Engineer: The site on this glutaredoxin family protein is largely helical, with positive and negative side chains close to nonpolar ones. How does an antibody cover such a surface without leaving charges buried and unpaired?

The target sequence: MEKKHVDGEDRGDILIYALSTCGWCRKTKNHLKELGIAFDYIDVDLLQGEESEEVMRTVRRFNEKGSFPTIVINGKHCVVGYDIDKVREILENEPK

The starting antibody Fv: VH: QITLKESGPTLVKPTQTLTLTCTVSGFSLTSYSVHWIRQPPGKALEWLGVIYVSGNTRYNAAFMSRLTITKDNSKNQVVLTMNNMDPVDTATYYCARFNPDLDAFDYWGQGTLVTVSS VL: DIQMTQSPSSLSASVGDRVTITCKASQDISFLLAWYQQKPGKAPKLLIYDASNRATGVPDRFSGSGYGTDFTFTISSLQPEDIATYFCQQNLELPRTFGQGTKLEIK

This is the structural model for those sequences.
Amino acid sequence: MEKKHVDGEDRGDILIYALSTCGWCRKTKNHLKELGIAFDYIDVDLLQGEESEEVMRTVRRFNEKGSFPTIVINGKHCVVGYDIDKVREILENEPK
Amino acid sequence: QITLKESGPTLVKPTQTLTLTCTVSGFSLTSYSVHWIRQPPGKALEWLGVIYVSGNTRYNAAFMSRLTITKDNSKNQVVLTMNNMDPVDTATYYCARFNPDLDAFDYWGQGTLVTVSS
Amino acid sequence: DIQMTQSPSSLSASVGDRVTITCKASQDISFLLAWYQQKPGKAPKLLIYDASNRATGVPDRFSGSGYGTDFTFTISSLQPEDIATYFCQQNLELPRTFGQGTKLEIK
Repeated sequence: MEKKHVDGEDRGDILIYALSTCGWCRKTKNHLKELGIAFDYIDVDLLQGEESEEVMRTVRRFNEKGSFPTIVINGKHCVVGYDIDKVREILENEPK
Repeated sequence: QITLKESGPTLVKPTQTLTLTCTVSGFSLTSYSVHWIRQPPGKALEWLGVIYVSGNTRYNAAFMSRLTITKDNSKNQVVLTMNNMDPVDTATYYCARFNPDLDAFDYWGQGTLVTVSS
Repeated sequence: DIQMTQSPSSLSASVGDRVTITCKASQDISFLLAWYQQKPGKAPKLLIYDASNRATGVPDRFSGSGYGTDFTFTISSLQPEDIATYFCQQNLELPRTFGQGTKLEIK
């Protein structure tokens, strides 16, 4: 499973499940990049076969609707949709 | 009062290196990225590159071998260096702030015309 | 790179007229489009972001719409101070790319 990494300040373990052409996913990625915050992402629409199915099961464990973006912070907190304020709130209030 | 202002030479000769300085005020380079964009006379705007708050850079592939963007956060300065200038590089050069909440360039410098001629 | 094509390249209209400018992207860019106004000898000014949202301080006569590849910018009632070149810009990917502009003149 290939995660892509964006360099920045390590504020926590941020993983974005996204679609490569989704406007809100693109806006989320760009906003974190503009804030200088490090994160990883997976463009789920670019995965194939069993890998795609496994990742979608993981996404639905955090977000039962399976919508994008789904942002998982420190392996346990979930933000659904474009909501940078909520991402920052979680990072400020939760240890890594 | 958010401002950006480009400064540097207005005339360079072919093969010379252009250096332009963007001086910003009213915001911090630790909070917003700054982009360089140029406009050849009578033509469309052309994006050149960005320096992010982290100091990481991305460049338009068409200019990548000739471009360097650097910054000094404490001096509120972003510097564009463009090597091996050619008459086709004659343009008005802008620096602009990118606002990620808007996904747009919300403030631009007034621009500086750089003429490349023998 | 994503090509942005504007139409028309120039336009002449009377005060009070409704003016429409279009911008077409070479691929689906969702809502990730901005519109700028550039008066002669001046820096560009942001008018519309995310295809349809007016920037702060922009008069209500300016509006935008569209999604995907086809976008429209409208001035509902043209004013004398609206003499300018207008252009769109996509924000899907780098390099950021701009329409070639529409020069608006008043009769």

Analyst: Structures and binding outcomes here are all computed, with no laboratory measurement. Numbering is sequential along each chain rather than by an antibody scheme. Each trial is compared with the parent sequence, meaning the best design so far.

Engineer: What does heavy-chain Phe98Leu do in CDR-H3?

Analyst: Computed binding goes up, and the change is kept. Both side chains rest against target Glu34. Heavy-chain Pro100 gains a backbone hydrogen bond to target His31, while heavy-chain Asp103 loses its salt bridge to target Lys27. The loop may settle differently without the rigid ring.

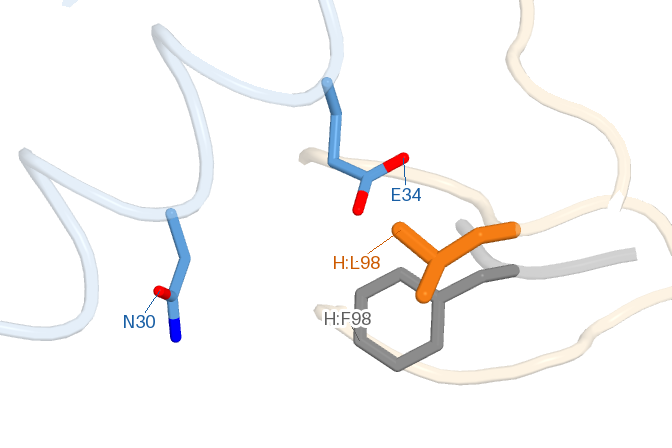
Heavy-chain Phe98Leu near target Asn30 and Glu34, with the old side chain gray, the new orange and target residues blue. Here and below, any dashes link polar atoms that lie close in one sampled model; some don't hold up in repeat predictions, and the text doesn't count them.

Engineer: And light-chain Ser30Gly in CDR-L1?

Analyst: It is predicted to be damaging. Serine grazes target Thr21 and Gly23, whereas glycine holds no contact, and light-chain Asn91 loses a backbone hydrogen bond to target Asn30. Glycine may loosen the loop.

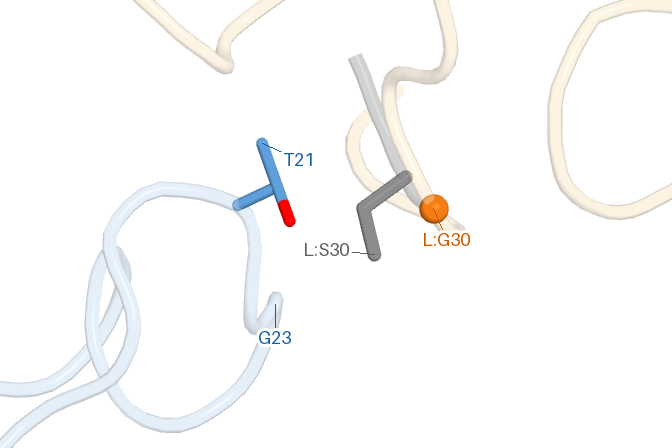
Light-chain Ser30Gly near target Thr21 and Gly23.

Engineer: What about heavy-chain Asn56Ser in CDR-H2 with Asp103Glu in CDR-H3?

Analyst: The pair is predicted to be tolerated, but without a gain it is not kept. Position 56 loses faint contact with target Asp7 and Gly8. Glu103 retains the hydrogen bond to target Asn30 and adds packing, perhaps offset by approaching the like charge of target Glu34.

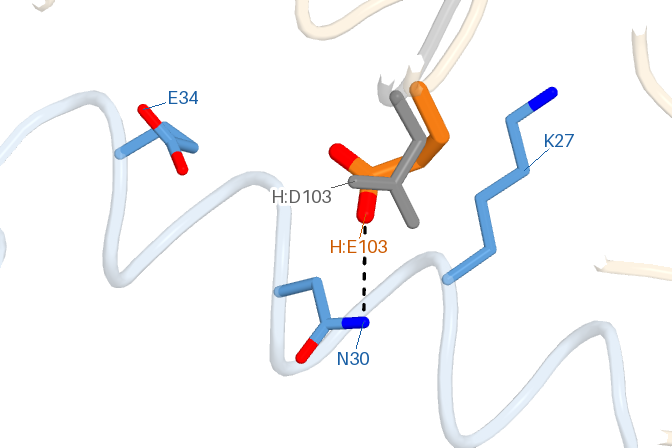
Heavy-chain Asp103Glu near target Lys27, Asn30 and Glu34.

Engineer: How do heavy-chain Ser33Val and Asp101Pro fare?

Analyst: Computed binding goes down sharply. In CDR-H1, valine cannot make serine's hydrogen bond to target Glu34. Pro101 keeps the backbone bond to target Lys27, but backbone bonds elsewhere to target His31 and Arg26 disappear. Either change could be responsible.

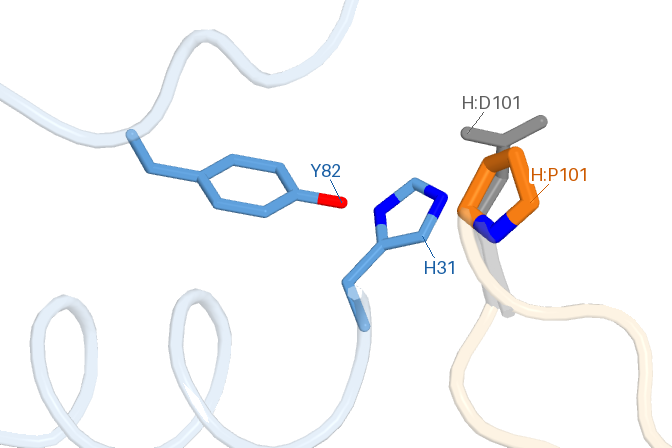
Heavy-chain Asp101Pro near target His31 and Tyr82.

Engineer: And heavy-chain Arg58Asp with Asp101Phe?

Analyst: Together they are predicted to be advantageous, and both enter the parent sequence. In CDR-H2, Asp58 forms a salt bridge with target Lys33, where arginine had no lasting contact. Phe101 keeps the backbone bond and lies against target His31. Charge pairing and ring packing could each contribute.

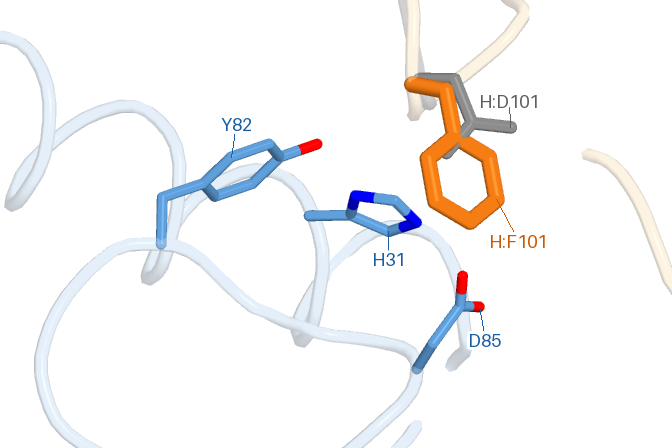
Heavy-chain Asp101Phe near target His31, Tyr82 and Asp85.

Engineer: What happens with heavy-chain Asp103Trp?

Analyst: It is predicted to be severely damaging. Tryptophan presses against target Asn30 and Glu34, but heavy-chain Pro100 and light-chain Asn91 lose their backbone bonds to the target. Despite new contacts from CDR-L1, the bulk probably disturbs the fit.

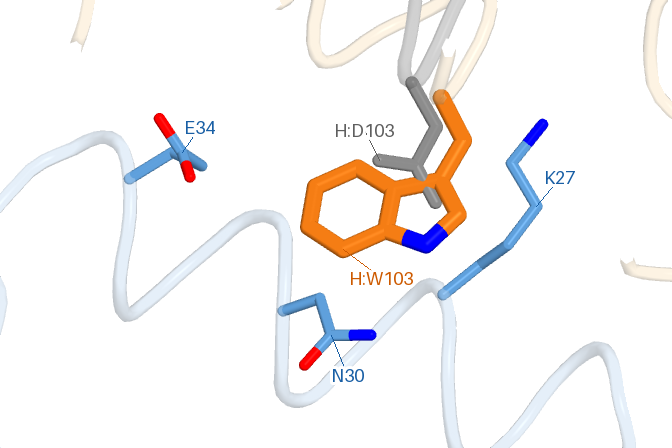
Heavy-chain Asp103Trp near target Lys27, Asn30 and Glu34.

Engineer: And heavy-chain Phe101Met with light-chain Ser30Gly?

Analyst: Computed binding goes down. Methionine preserves phenylalanine's contacts, while glycine loses a light touch on target Gly23. Glycine is the likelier cause, since it was also unfavorable alone.

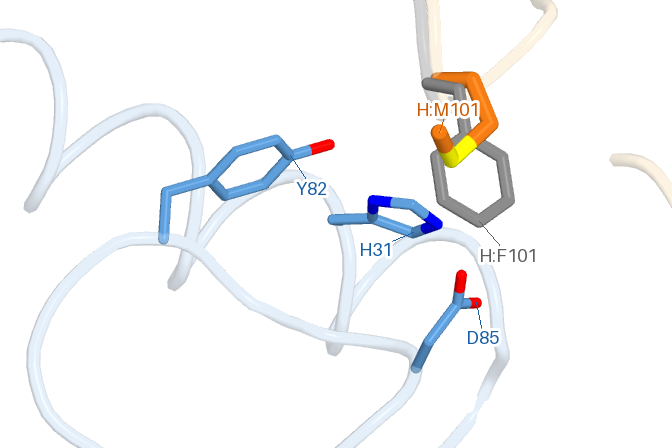
Heavy-chain Phe101Met near target His31, Tyr82 and Asp85.

Engineer: What about heavy-chain Ser31Asp with light-chain Leu92Gln?

Analyst: Computed binding goes up, and both are carried forward. In CDR-H1, Asp31 only skims target Leu35, as serine did. In CDR-L3, Gln92 makes a backbone hydrogen bond to target Arg26, which leucine only brushed. That bond may help, though the trial cannot separate the changes.

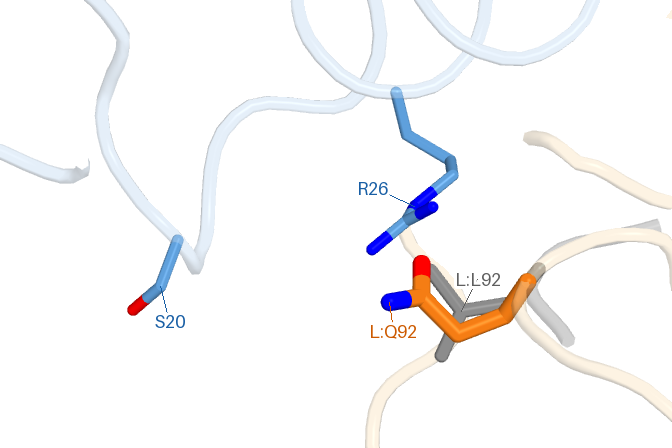
Light-chain Leu92Gln near target Ser20 and Arg26.

Engineer: How does heavy-chain Tyr52Arg fare in CDR-H2?

Analyst: It is predicted to be strongly damaging. Tyrosine lies across target Lys33 and Glu34. Arginine does too and adds a salt bridge to Glu34, but the losses include the bridge from heavy-chain Asp58 to target Lys33. One new charge pair may cost more than it supplies.

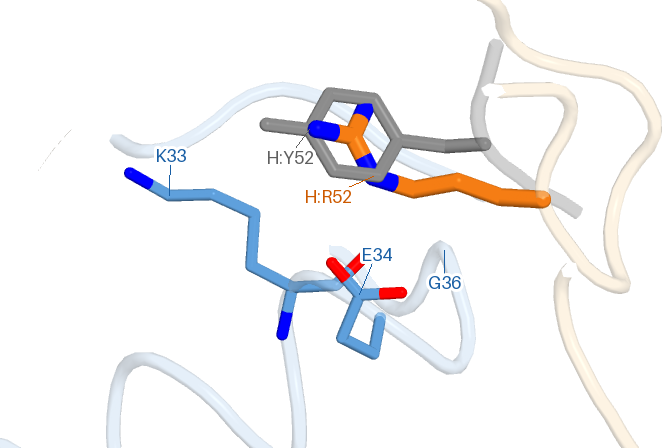
Heavy-chain Tyr52Arg near target Lys33, Glu34 and Gly36.

Engineer: And heavy-chain Phe101Thr?

Analyst: Computed binding holds level, so phenylalanine stays. Threonine gives up packing with target His31 but retains the backbone bond to target Lys27. The ring seems dispensable, which hints that heavy-chain Asp58 mattered in the earlier pair.

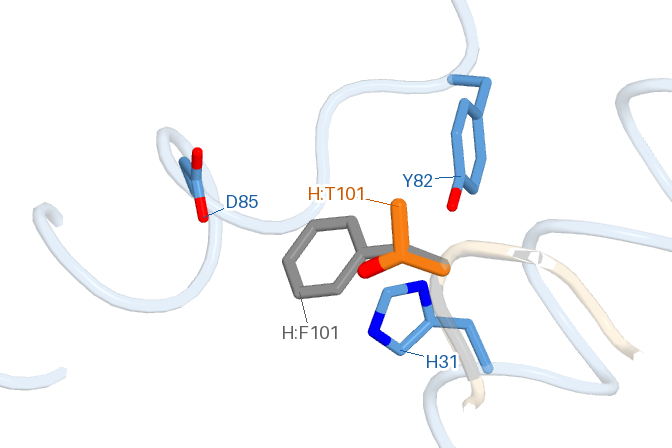
Heavy-chain Phe101Thr near target His31, Tyr82 and Asp85.

Engineer: What of heavy-chain Asn56Asp with Asp58Asn?

Analyst: That pair is predicted to be damaging. The salt bridge to target Lys33 moves from position 58 to 56, and heavy-chain Ser54 loses contact with target Gly36. The placement of the acid appears to matter.

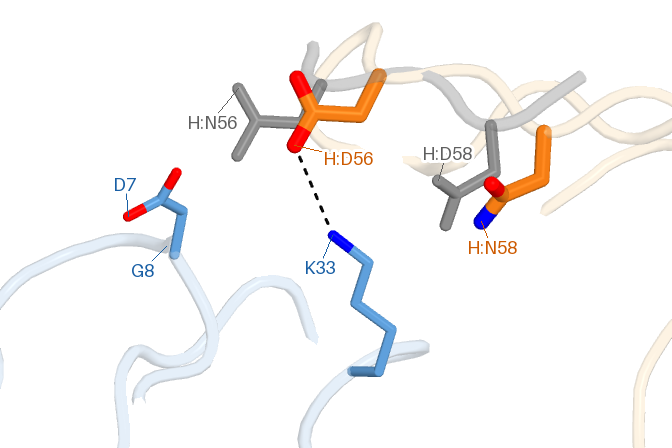
Heavy-chain Asn56Asp and Asp58Asn near target Asp7, Gly8 and Lys33.

Engineer: And heavy-chain Leu98Arg?

Analyst: It is predicted to be tolerated, though leucine remains. Arginine also sits against target Glu34, while light-chain Arg96 loses its salt bridge there. One nearby positive charge may stand in for another.

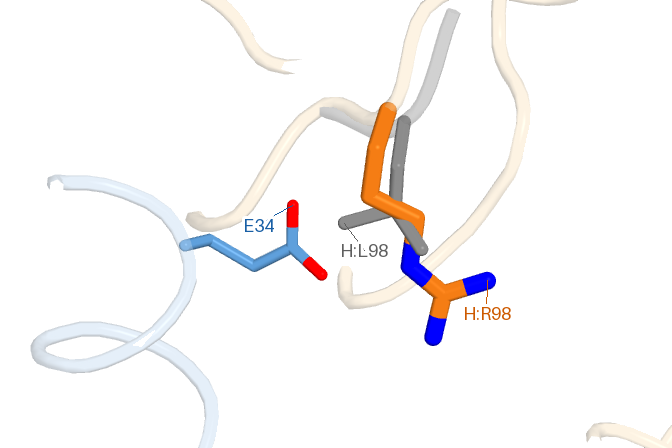
Heavy-chain Leu98Arg near target Glu34.

Engineer: What does heavy-chain Pro100Asp do?

Analyst: Computed binding goes down steeply. Aspartate still contacts target His31 and Glu34, but another hydrogen bond to His31 replaces proline's backbone one, and heavy-chain Val53 comes away from target Leu35. Lost rigidity and an acid beside target Glu34 are both plausible causes.

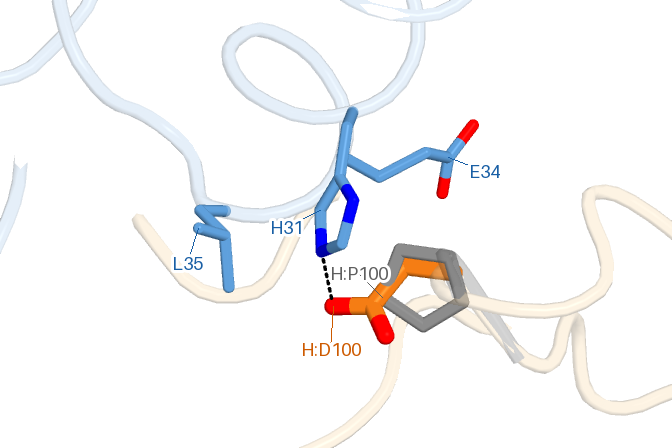
Heavy-chain Pro100Asp near target His31, Glu34 and Leu35.

Engineer: How about heavy-chain Phe101Tyr with light-chain Ser30Phe?

Analyst: Computed binding is about the same, and neither is kept. Tyrosine adds a hydrogen bond to target Asp85, and light-chain Phe30 covers target Thr21 and Gly23. Heavy-chain Pro100 loses its packing with target Glu34, so gains and losses may cancel.

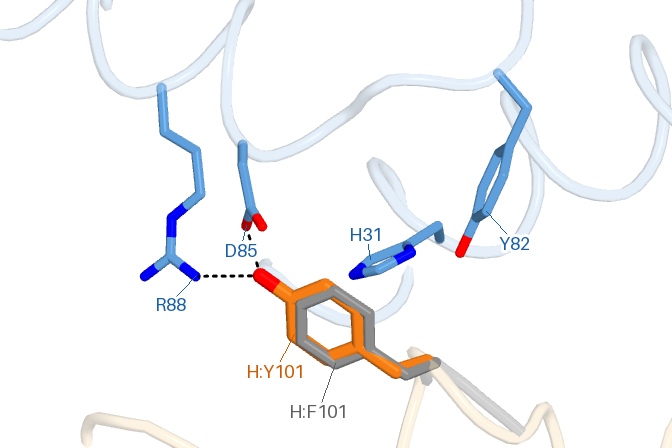
Heavy-chain Phe101Tyr near target His31, Tyr82, Asp85 and Arg88.

Engineer: And heavy-chain Phe101Tyr with Asp103Gly?

Analyst: They are predicted to be tolerated, leaving the parent sequence unchanged. Tyrosine again reaches target Asp85, while glycine forfeits aspartate's hydrogen bond to target Asn30. That bond seems expendable, at least alongside tyrosine.

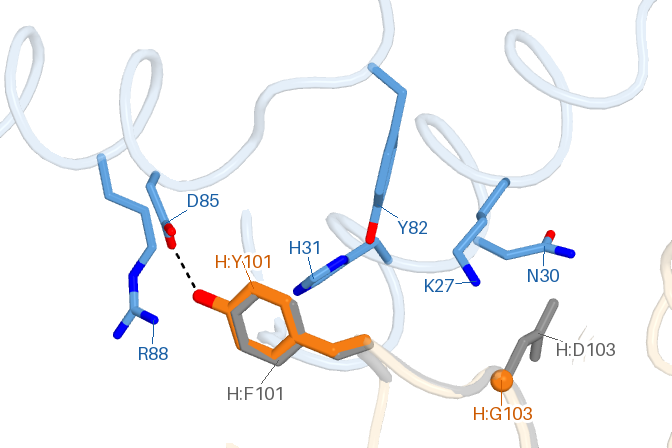
Heavy-chain Phe101Tyr and Asp103Gly near target Lys27, Asn30, His31 and Asp85.

Engineer: What happens with light-chain Asp50Pro in CDR-L2?

Analyst: The change is predicted to be very damaging. Aspartate lies against target Lys27 and pairs with its charge, and proline does neither. The lysine probably needs that partner, although proline could also distort the loop.

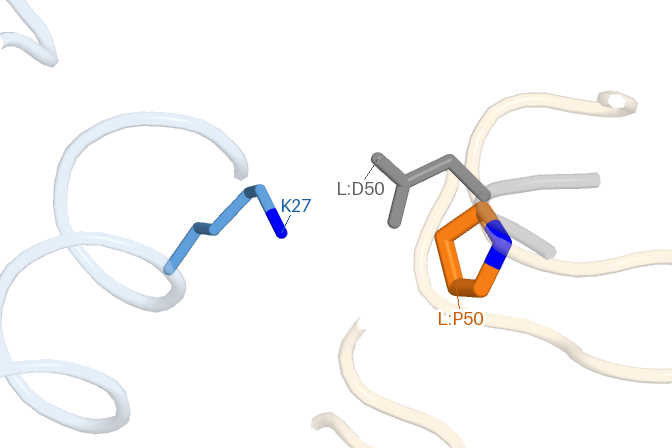
Light-chain Asp50Pro near target Lys27.

Engineer: And light-chain Ser30Asp?

Analyst: Computed binding goes down a long way. Serine's glancing contact with target Gly23 becomes closer packing and a hydrogen bond to its backbone. These contacts do not explain the drop.

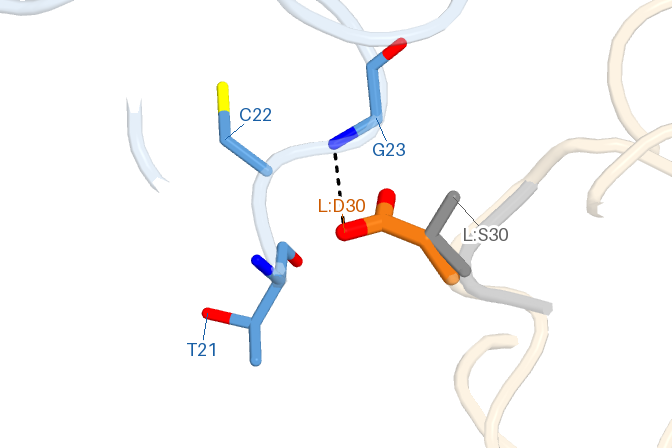
Light-chain Ser30Asp near target Thr21, Cys22 and Gly23.

Engineer: What about light-chain Arg96Lys in CDR-L3?

Analyst: It is predicted to be tolerated, with no gain, so arginine stays. Lysine loses the salt bridge to target Glu34, suggesting that this bridge contributes little.

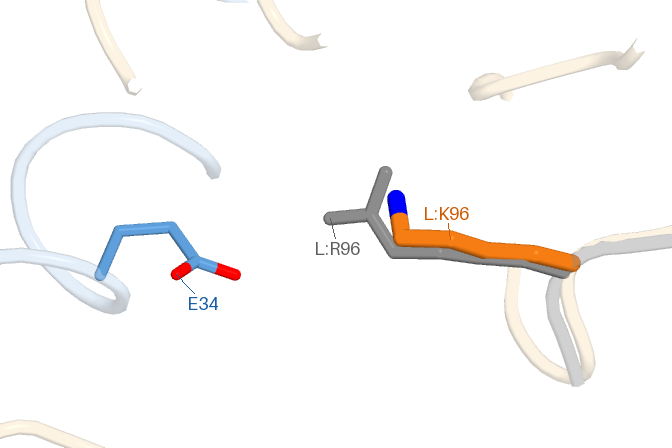
Light-chain Arg96Lys near target Glu34.

Engineer: Which design ranks highest overall?

Analyst: The one with heavy-chain Ser31Asp, Arg58Asp, Phe98Leu and Asp101Phe, plus light-chain Leu92Gln. Its computed binding is far above that of the start, and its interface is predicted with confidence.

Its sequence: VH: QITLKESGPTLVKPTQTLTLTCTVSGFSLTDYSVHWIRQPPGKALEWLGVIYVSGNTDYNAAFMSRLTITKDNSKNQVVLTMNNMDPVDTATYYCARLNPFLDAFDYWGQGTLVTVSS VL: DIQMTQSPSSLSASVGDRVTITCKASQDISFLLAWYQQKPGKAPKLLIYDASNRATGVPDRFSGSGYGTDFTFTISSLQPEDIATYFCQQNQELPRTFGQGTKLEIK

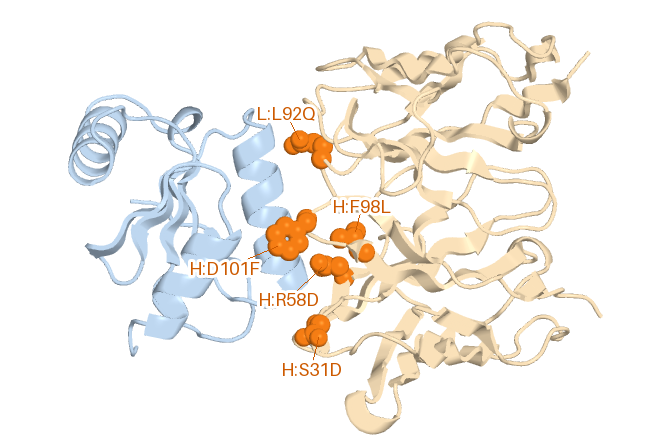
The final complex, with the target pale blue, the binder pale orange and side chains that differ from the start as orange spheres.

Engineer: So what does this target want from a binder?

Analyst: The predictions favor well-placed acids for its lysines: light-chain Asp50 for target Lys27, and heavy-chain Asp58 for target Lys33. Around target His31 and Glu34, they favor heavy-chain Tyr52 for aromatic packing, Pro100 for its backbone bond, leucine or arginine over phenylalanine at 98, and probably the hydroxyl of Ser33. Light-chain Phe31, Leu32 and Gln92 cover the other end of that helix, around target Trp24 and Arg26. Heavy-chain 101 bonds through its backbone and accepts several side chains.

The predictions argue against tryptophan at heavy-chain 103, arginine at heavy-chain 52, aspartate at heavy-chain 100, proline at light-chain 50, and glycine or aspartate at light-chain 30. They favor preserving the fit along the helix over simply adding contacts.